The starting design is an antibody Fv that rests its heavy-chain loops on a NIPSNAP family containing protein, across a surface of helices and neighbouring strands.

Target: MRVFQLRTYTLKTPEAAAQYAEIWYAHITSLKAFHIQTHGVFQPLAHERQVIALVSYPENADVPALGAAYMSSDAFRADMAGFDIAMIEKVEETLLGALPASPLQ

Starting heavy and light chains: VH: EVQLQQSGAEVVRSGASVKLSCTASGFLLYFFSTHWVKQRPEKGLEWIGWIARFGEIKYVPKFQGKATMTADTSSNTAYLQLSSLTSEDTAVYYCNAVLEYYGDRRDYWGQGTLVTVSA VL: DIVMTQSQKFMSTSVGDRVSITCKASQNIDDKLAWYQQKPGQSPKLMIYSASKRYTGVPDRFTGSGSGTDFTLTISNMQSEDLADYFCQQDDDTPYTFGAGTKLELK

Predicted complex (target, then binder):
Amino acid sequence: MRVFQLRTYTLKTPEAAAQYAEIWYAHITSLKAFHIQTHGVFQPLAHERQVIALVSYPENADVPALGAAYMSSDAFRADMAGFDIAMIEKVEETLLGALPASPLQ
Amino acid sequence: EVQLQQSGAEVVRSGASVKLSCTASGFLLYFFSTHWVKQRPEKGLEWIGWIARFGEIKYVPKFQGKATMTADTSSNTAYLQLSSLTSEDTAVYYCNAVLEYYGDRRDYWGQGTLVTVSA
Amino acid sequence: DIVMTQSQKFMSTSVGDRVSITCKASQNIDDKLAWYQQKPGQSPKLMIYSASKRYTGVPDRFTGSGSGTDFTLTISNMQSEDLADYFCQQDDDTPYTFGAGTKLELK
């Protein structure tokens, strides 16, 4: 059973959120190299300062170790090049299991 | 390679200030918590405070006013400034970067900076 | 402040021995305890976190146990490279206080 994760990024300004949304082109690729799949990247229609991503980890993955490894990786650091990371105000993360009715499994 | 490189040893006069640096390479300090730890011979290790992930600063009351922690995300560097120095401030000062992620831990230490306070 | 007490300042040991170093917290800290190793002239190195989780690269002869207020670091089959100072630290509540340390020495 794959573990899903909802990631909500809050940026200090709407402009920073738009800039961070562009980083997700690189994040999708770098995450894939860690076997972390991206299912979608969204902007909440009522919250201009947020970017939301839904990802999943491989079946039977050590999710804590794999997530920590990605965030401390050269690939993650390279993705952030040219983006002012101080504009990230917070990141909220929720681990999720797919319910039987879910189209995502 | 992952590294925390701290600034060199300091000999400073009583009553002066000193600013110590801690530069990360191989990871982005902003996504880690950065802790400062004081070590004196015979007095052991003492936690000064931290800069949390995304930049929020916490001090213990004892060091508020004595220690000022800042960070520069563009240079991937954290700073500890010590003011109104006395002989009690003579110590080795460490920076320690920690990521705790759903019970998994990454824990990195700088090499330490010796501060010697002279009369 | 939470006081962390390591009652033995020094422990004499021999290569191959089983060594147990204790740490007592002044209040319940659940499993919020780390063990650090420090050798002369070096920074601390994390050995155990969350009371019993071995840090990456730490030999399996190092075992952490305990919860609440009483914690133990056990070194089975002690090796010469294990001679060092050992400190506990709680991370339950700020300030994140350390024990005074236990120095392992050869008999």

All structures and binding effects described here are inferred by computation, not observed. Numbering runs sequentially along each chain and follows no antibody scheme.

In CDR-H1, heavy L28, Y30 and F31 gather around target I85, while heavy F54 of CDR-H2 lies along target I88 to V91. CDR-H3 covers the target helix bearing P64 and A68, and its Y101 reaches across to polar residues on the strands.

## Candidate 1: heavy F54->K

Lysine replaces heavy F54, which lies against target I88, E89, K90 and V91. As long as F54->K is included, the binder is predicted to fall far short of the baseline, the best design so far. No reliable pose emerges. A flexible, charged chain probably cannot stand in for a ring on this largely nonpolar patch.

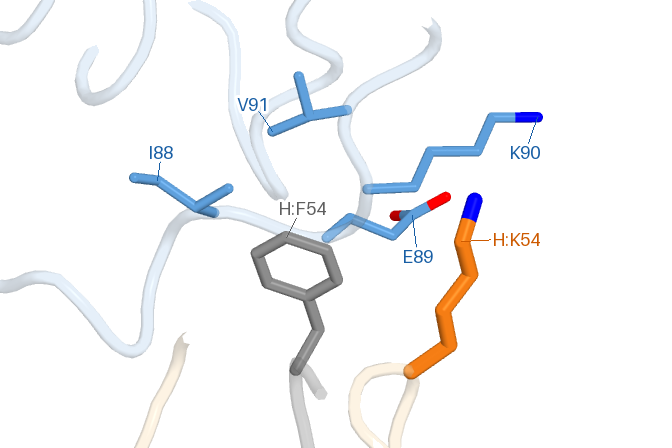
Heavy F54->K is overlaid on the earlier pose, with the old side chain gray, the new one orange and target I88, E89, K90 and V91 blue. Each close-up shows one of several predicted models, with close polar atoms joined by dashes; the text goes by what most predictions agree on, which may be fewer bonds.

## Candidate 2: heavy L28->A

Alanine shortens heavy L28, which nestles among target R77, M80 and I85. Carrying L28->A, the binder is expected to bind far worse than the baseline. Its placement becomes uncertain, plausibly because a methyl group cannot fill the space that leucine occupies.

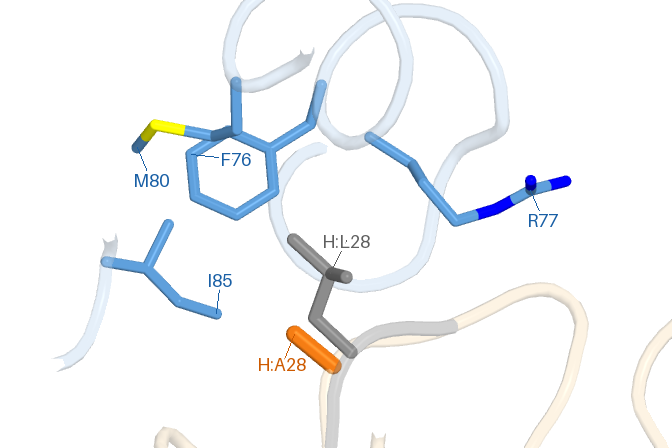
Heavy L28->A is overlaid on the earlier pose beside target F76, R77, M80 and I85.

## Candidate 3: heavy D104->E

Glutamate lengthens heavy D104, which touches target P64 and A65. Once D104->E is in the sequence, predicted affinity is higher, and this candidate becomes the baseline. Heavy E104 keeps those neighbours and adds target A68. The charge is the same, so extra reach along the helix is the likely benefit. It apparently outweighs the loss of hydrogen bonds from heavy Y102 and R106 to the target backbone at E93 and A65, respectively.

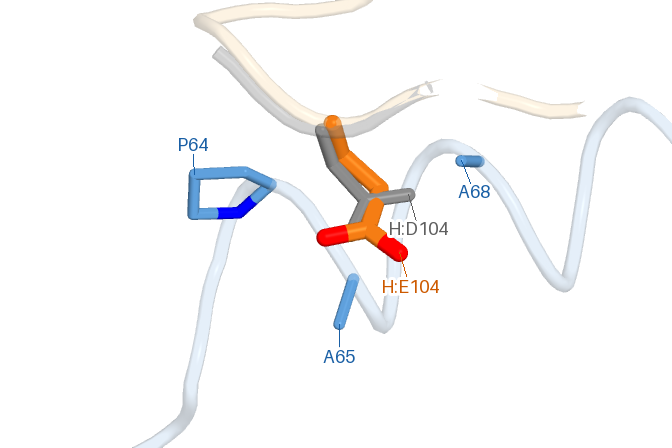
Heavy D104->E is shown with target P64, A65 and A68.

## Candidate 4: heavy R53->I

Isoleucine replaces heavy R53, which only grazes target M71. With R53->I included, the binder is predicted to trail the baseline by a wide margin. It has no dependable pose, and so faint an original contact does not explain the loss.

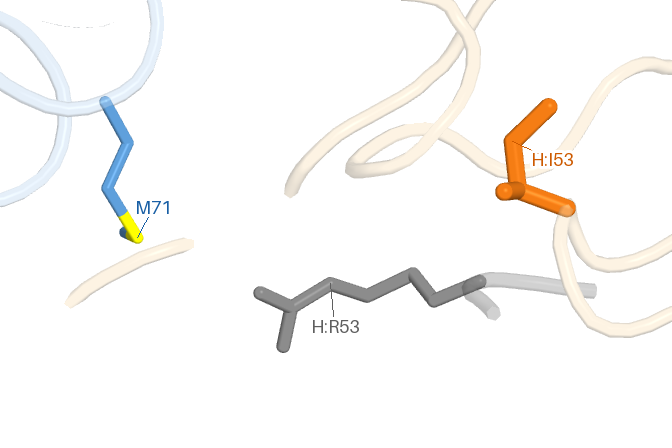
Heavy R53->I is overlaid on the earlier pose near target M71.

## Candidate 5: heavy Y102->S

Serine removes the ring of heavy Y102, which rests on target P64 and L95. Carrying Y102->S, the binder is modelled as binding far worse than the baseline. It cannot be placed with confidence. Serine is probably too small and polar to span these nonpolar residues.

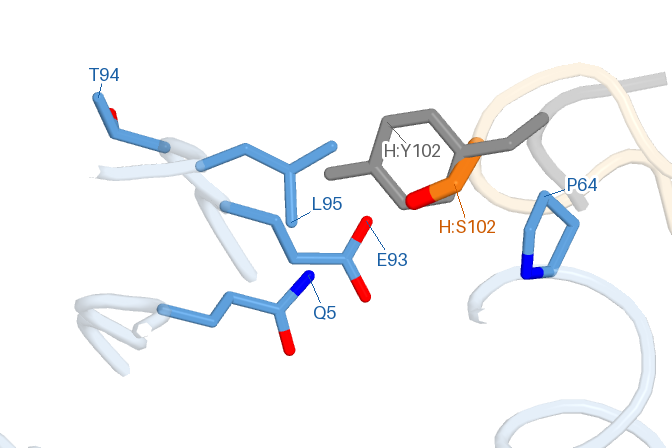
Heavy Y102->S is shown with target Q5, P64, E93, T94 and L95.

## Candidate 6: heavy G26->L/F27->W/F31->L/Y101->M

Heavy G26 skims target S72, S73, D74 and R77, and heavy F27 touches S72. Heavy F31 sits among target F76, M80, I85 and I88. Heavy Y101 hydrogen-bonds to target Q5, R7 and E93 while lying against P64, G67, A68 and M71.

Once all four replacements are in the sequence, computed affinity is far lower, and no trustworthy pose remains. Losing the aromatic rings at heavy 31 and 101 is a plausible cause, but the effects cannot be separated.

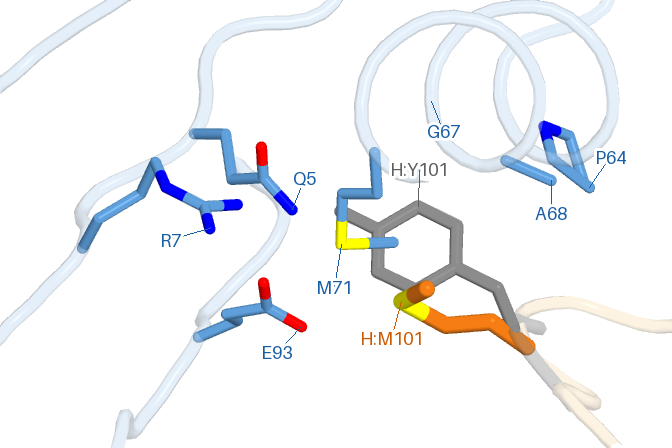
Heavy Y101->M is overlaid on the earlier pose among target Q5, R7, P64, M71 and E93.

## Candidate 7: heavy G26->D/F27->L/Y101->F/Y102->W

Heavy G26 and F27 lie by target S72, heavy Y101 bonds to target Q5, R7 and E93, and heavy Y102 covers target P64 and L95. As long as these replacements are included, the binder is expected to underperform the baseline greatly. Its position is unresolved. Phenylalanine lacks the hydrogen-bonding hydroxyl of heavy Y101, although any of the other replacements could also contribute.

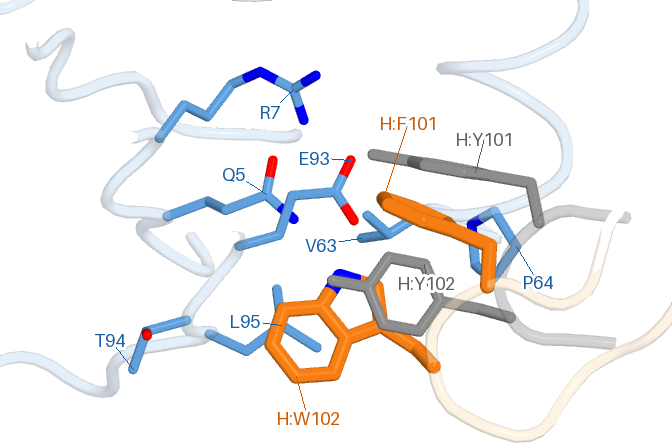
Heavy Y101->F/Y102->W is shown with target Q5, R7, P64, E93 and L95.

## Candidate 8: heavy Y101->K

Here the only residue replaced is heavy Y101, which links the target helix around A68 to target Q5, R7 and E93. Carrying Y101->K, the binder is predicted to bind far worse than the baseline, with no reliable pose. Lysine could in principle pair with target E93, but it lacks a flat packing surface and may be repelled by target R7.

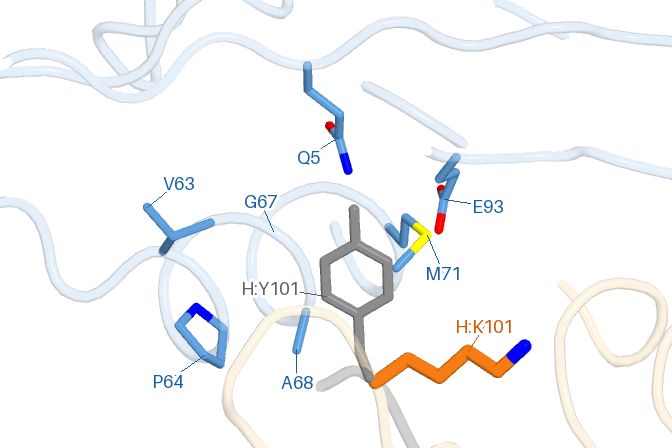
Heavy Y101->K is overlaid on the earlier pose among target Q5, P64, A68, M71 and E93.

## Candidate 9: heavy F31->W

Tryptophan enlarges heavy F31, which contacts target F76, M80, I85 and I88. Once F31->W is in the sequence, modelled affinity is higher, and the replacement joins D104->E in the baseline. Heavy W31 gives up target M80 but reaches Y9, M71 and V91, suggesting that the larger ring fills this hydrophobic hollow better. Nearby, heavy G26 gains a backbone-to-backbone hydrogen bond with target D74, while heavy Y30 and F54 lose their packing against target I88.

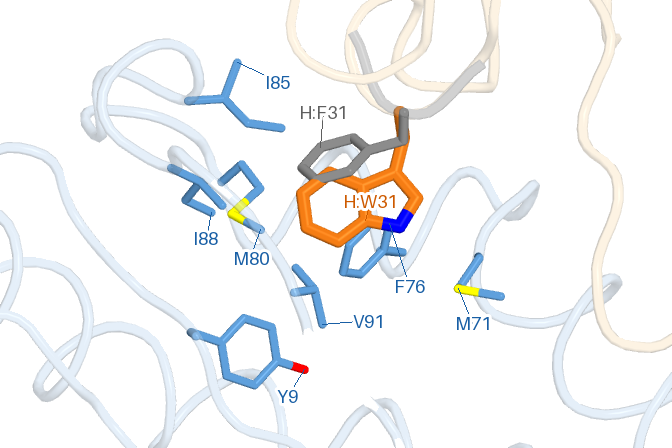
Heavy F31->W is shown with target Y9, M71, F76, M80, I85, I88 and V91.

## Candidate 10: heavy Y102->M

Methionine replaces heavy Y102 over target P64 and L95. As long as Y102->M is included, the binder is expected to track the baseline closely, so the baseline keeps its tyrosine. Methionine preserves those contacts and adds target V63, which suggests that nonpolar bulk can serve here without a ring. Losses elsewhere may offset the gain: heavy L28 leaves target F76, heavy W31 leaves target Y9, and heavy Y30 loses its hydrogen bond to the target A86 backbone.

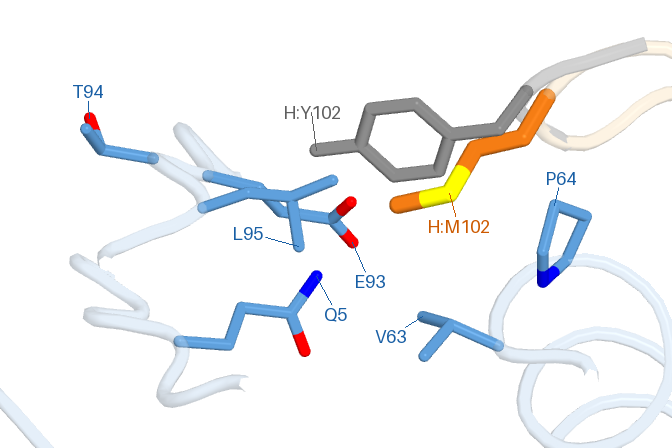
Heavy Y102->M is shown with target V63, P64, E93 and L95.

## Candidate 11: heavy W31->F/A52->G/E104->Y/R106->L

Heavy W31 fills the hollow by target F76, while heavy A52 has no stable target contact. Heavy E104 touches target P64, A65 and A68, and heavy R106 touches target A68 and A69. Carrying these replacements, the binder is predicted to bind far worse than the baseline.

The pose shifts. Heavy F31 retains only target M71, I85 and I88, and heavy G52 still makes no steady contact. Heavy Y104 meets target P64 and L95, heavy L106 moves to target P64 and A65, and the bond from heavy G26 to target D74 disappears. Undoing the favorable tryptophan probably contributes, but need not account for the whole loss.

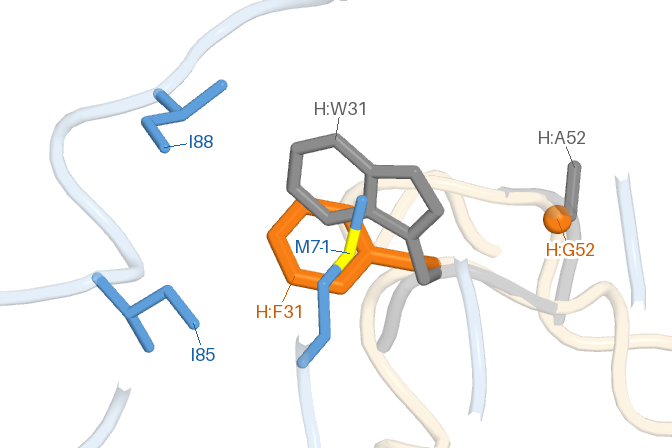
Heavy W31->F/A52->G is shown with target M71, I85 and I88, the old binder overlaid on the new pose.

## Candidate 12: heavy Y102->S

Serine again replaces heavy Y102 on target P64 and L95, now in a baseline containing heavy W31. Once Y102->S is in the sequence, predicted affinity is lower. This time a pose persists, with serine touching target P64 but missing L95, which supports the inference that it is too short. Heavy Y101 also loses its hydrogen bond to target R7, and heavy W31 and E104 part from target Y9 and A68, respectively.

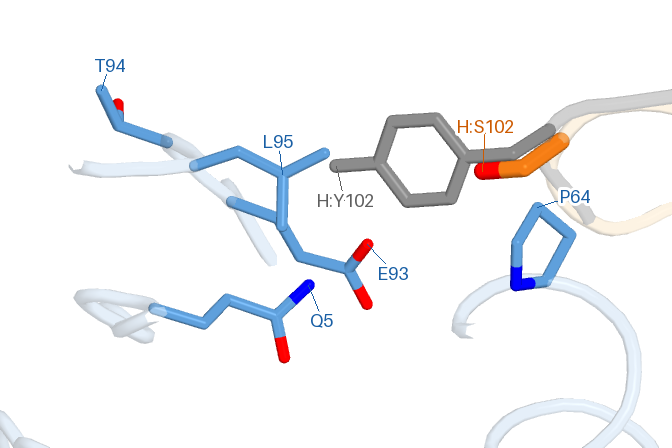
Heavy Y102->S appears beside target Q5, P64, E93, T94 and L95.

## Candidate 13: heavy L28->D

Aspartate replaces heavy L28, which now lies against target F76, R77, M80 and I85. With L28->D included, the binder is expected to fall far below the baseline. No convincing pose is found. Although target R77 offers an opposite charge, aspartate, like alanine, probably lacks the nonpolar bulk this site needs.

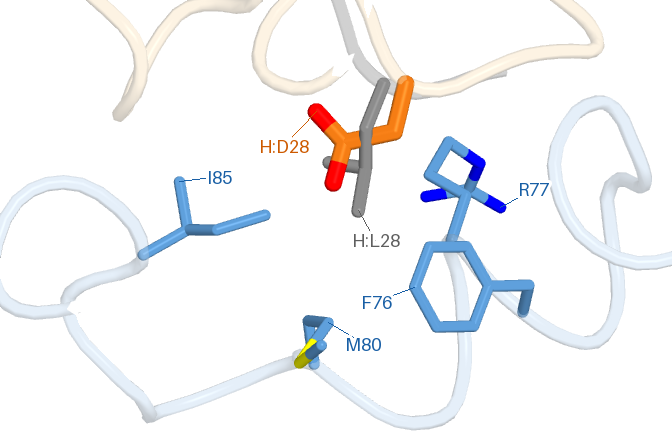
Heavy L28->D is overlaid on the earlier pose beside target F76, R77, M80 and I85.

## Candidate 14: heavy Y30->F/Y102->M/E104->V/R106->I

Heavy Y30 rests on target I85 and A86 and hydrogen-bonds to the target backbone at A86 and I88. Heavy Y102 covers target P64 and L95, while heavy E104 and R106 line the target helix from P64 to A69. Carrying these replacements, the binder is predicted to bind better than the baseline, and all four are kept.

Heavy F30 loses the hydrogen bonds and only brushes target I85. Heavy M102 contacts target V63, P64 and L95, heavy V104 meets target P64 and A68, and heavy I106 meets A68. Elsewhere, heavy F54 gains target I85 and I88, heavy W31 loses target Y9 and V91, and heavy F27 leaves target S72. A less polar CDR-H3 plausibly suits the proline and alanine face of the helix. No single replacement can take the credit, however, and Y102->M alone is about neutral.

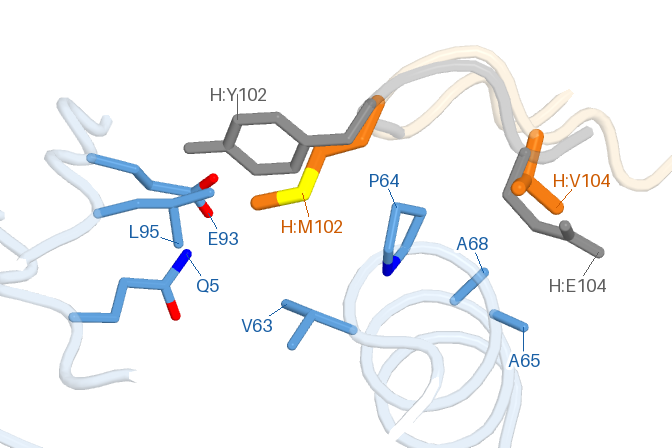
Heavy Y102->M/E104->V is shown with target V63, P64, A65, A68 and L95.

## Candidate 15: heavy F30->W/F32->I/F54->Y/L99->H

Heavy F30 grazes target I85, and heavy F32 touches target S72. Heavy F54 lies on target I85, I88 and V91, while heavy L99 lightly meets target A68 and M71. Once these replacements are in the sequence, computed affinity is far lower, and the baseline stands. The pose is uncertain. Crowding or added polarity beside nonpolar target residues may be responsible, but no replacement is tested alone.

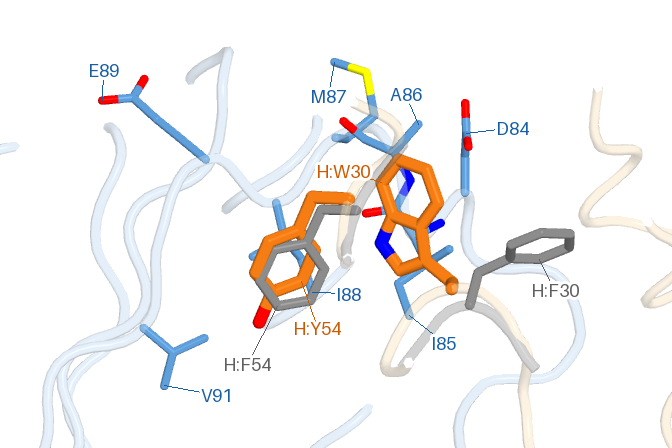
Heavy F30->W/F54->Y is overlaid on the earlier pose near target I85, A86, I88 and V91.

## The resulting design

Candidate 14 is the best overall, with a confidently modelled interface and far better predicted binding than the start. It differs from the start by heavy Y30->F/F31->W/Y102->M/D104->V/R106->I, and its light chain is unchanged.

Final sequences: VH: EVQLQQSGAEVVRSGASVKLSCTASGFLLFWFSTHWVKQRPEKGLEWIGWIARFGEIKYVPKFQGKATMTADTSSNTAYLQLSSLTSEDTAVYYCNAVLEYMGVRIDYWGQGTLVTVSA VL: DIVMTQSQKFMSTSVGDRVSITCKASQNIDDKLAWYQQKPGQSPKLMIYSASKRYTGVPDRFTGSGSGTDFTLTISNMQSEDLADYFCQQDDDTPYTFGAGTKLELK

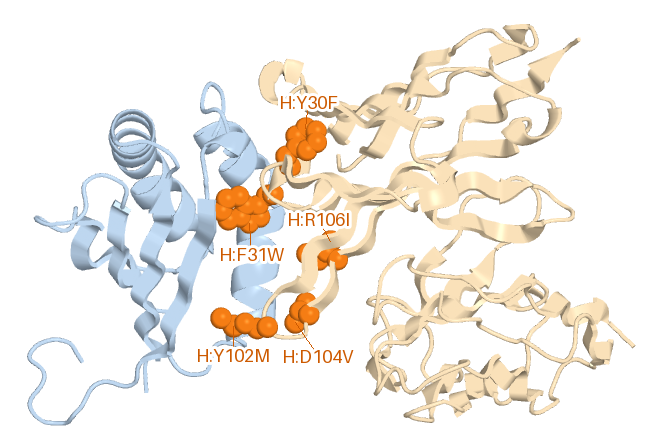
The whole final complex shows the target in pale blue, the binder in pale orange and the side chains that differ from the start as orange spheres.

The predictions favor a largely hydrophobic heavy-chain surface with a polar anchor. Around target F76, I85 and I88, they favor leucine at heavy 28, tryptophan at 31 and phenylalanine at 54. The anchor is heavy Y101, whose ring lies on the helix while its hydroxyl bonds to target Q5 and E93. Beside it, heavy 102 suits tyrosine or methionine, either of which spans target P64 and L95. Valine at heavy 104 and isoleucine at 106 are favored near target A68, though only as part of a group with heavy F30 and M102.

The predictions argue against small or acidic residues at heavy 28, lysine at 54 or 101, and serine at 102. They also favor keeping heavy R53 over isoleucine, even though it makes so little direct contact with the target.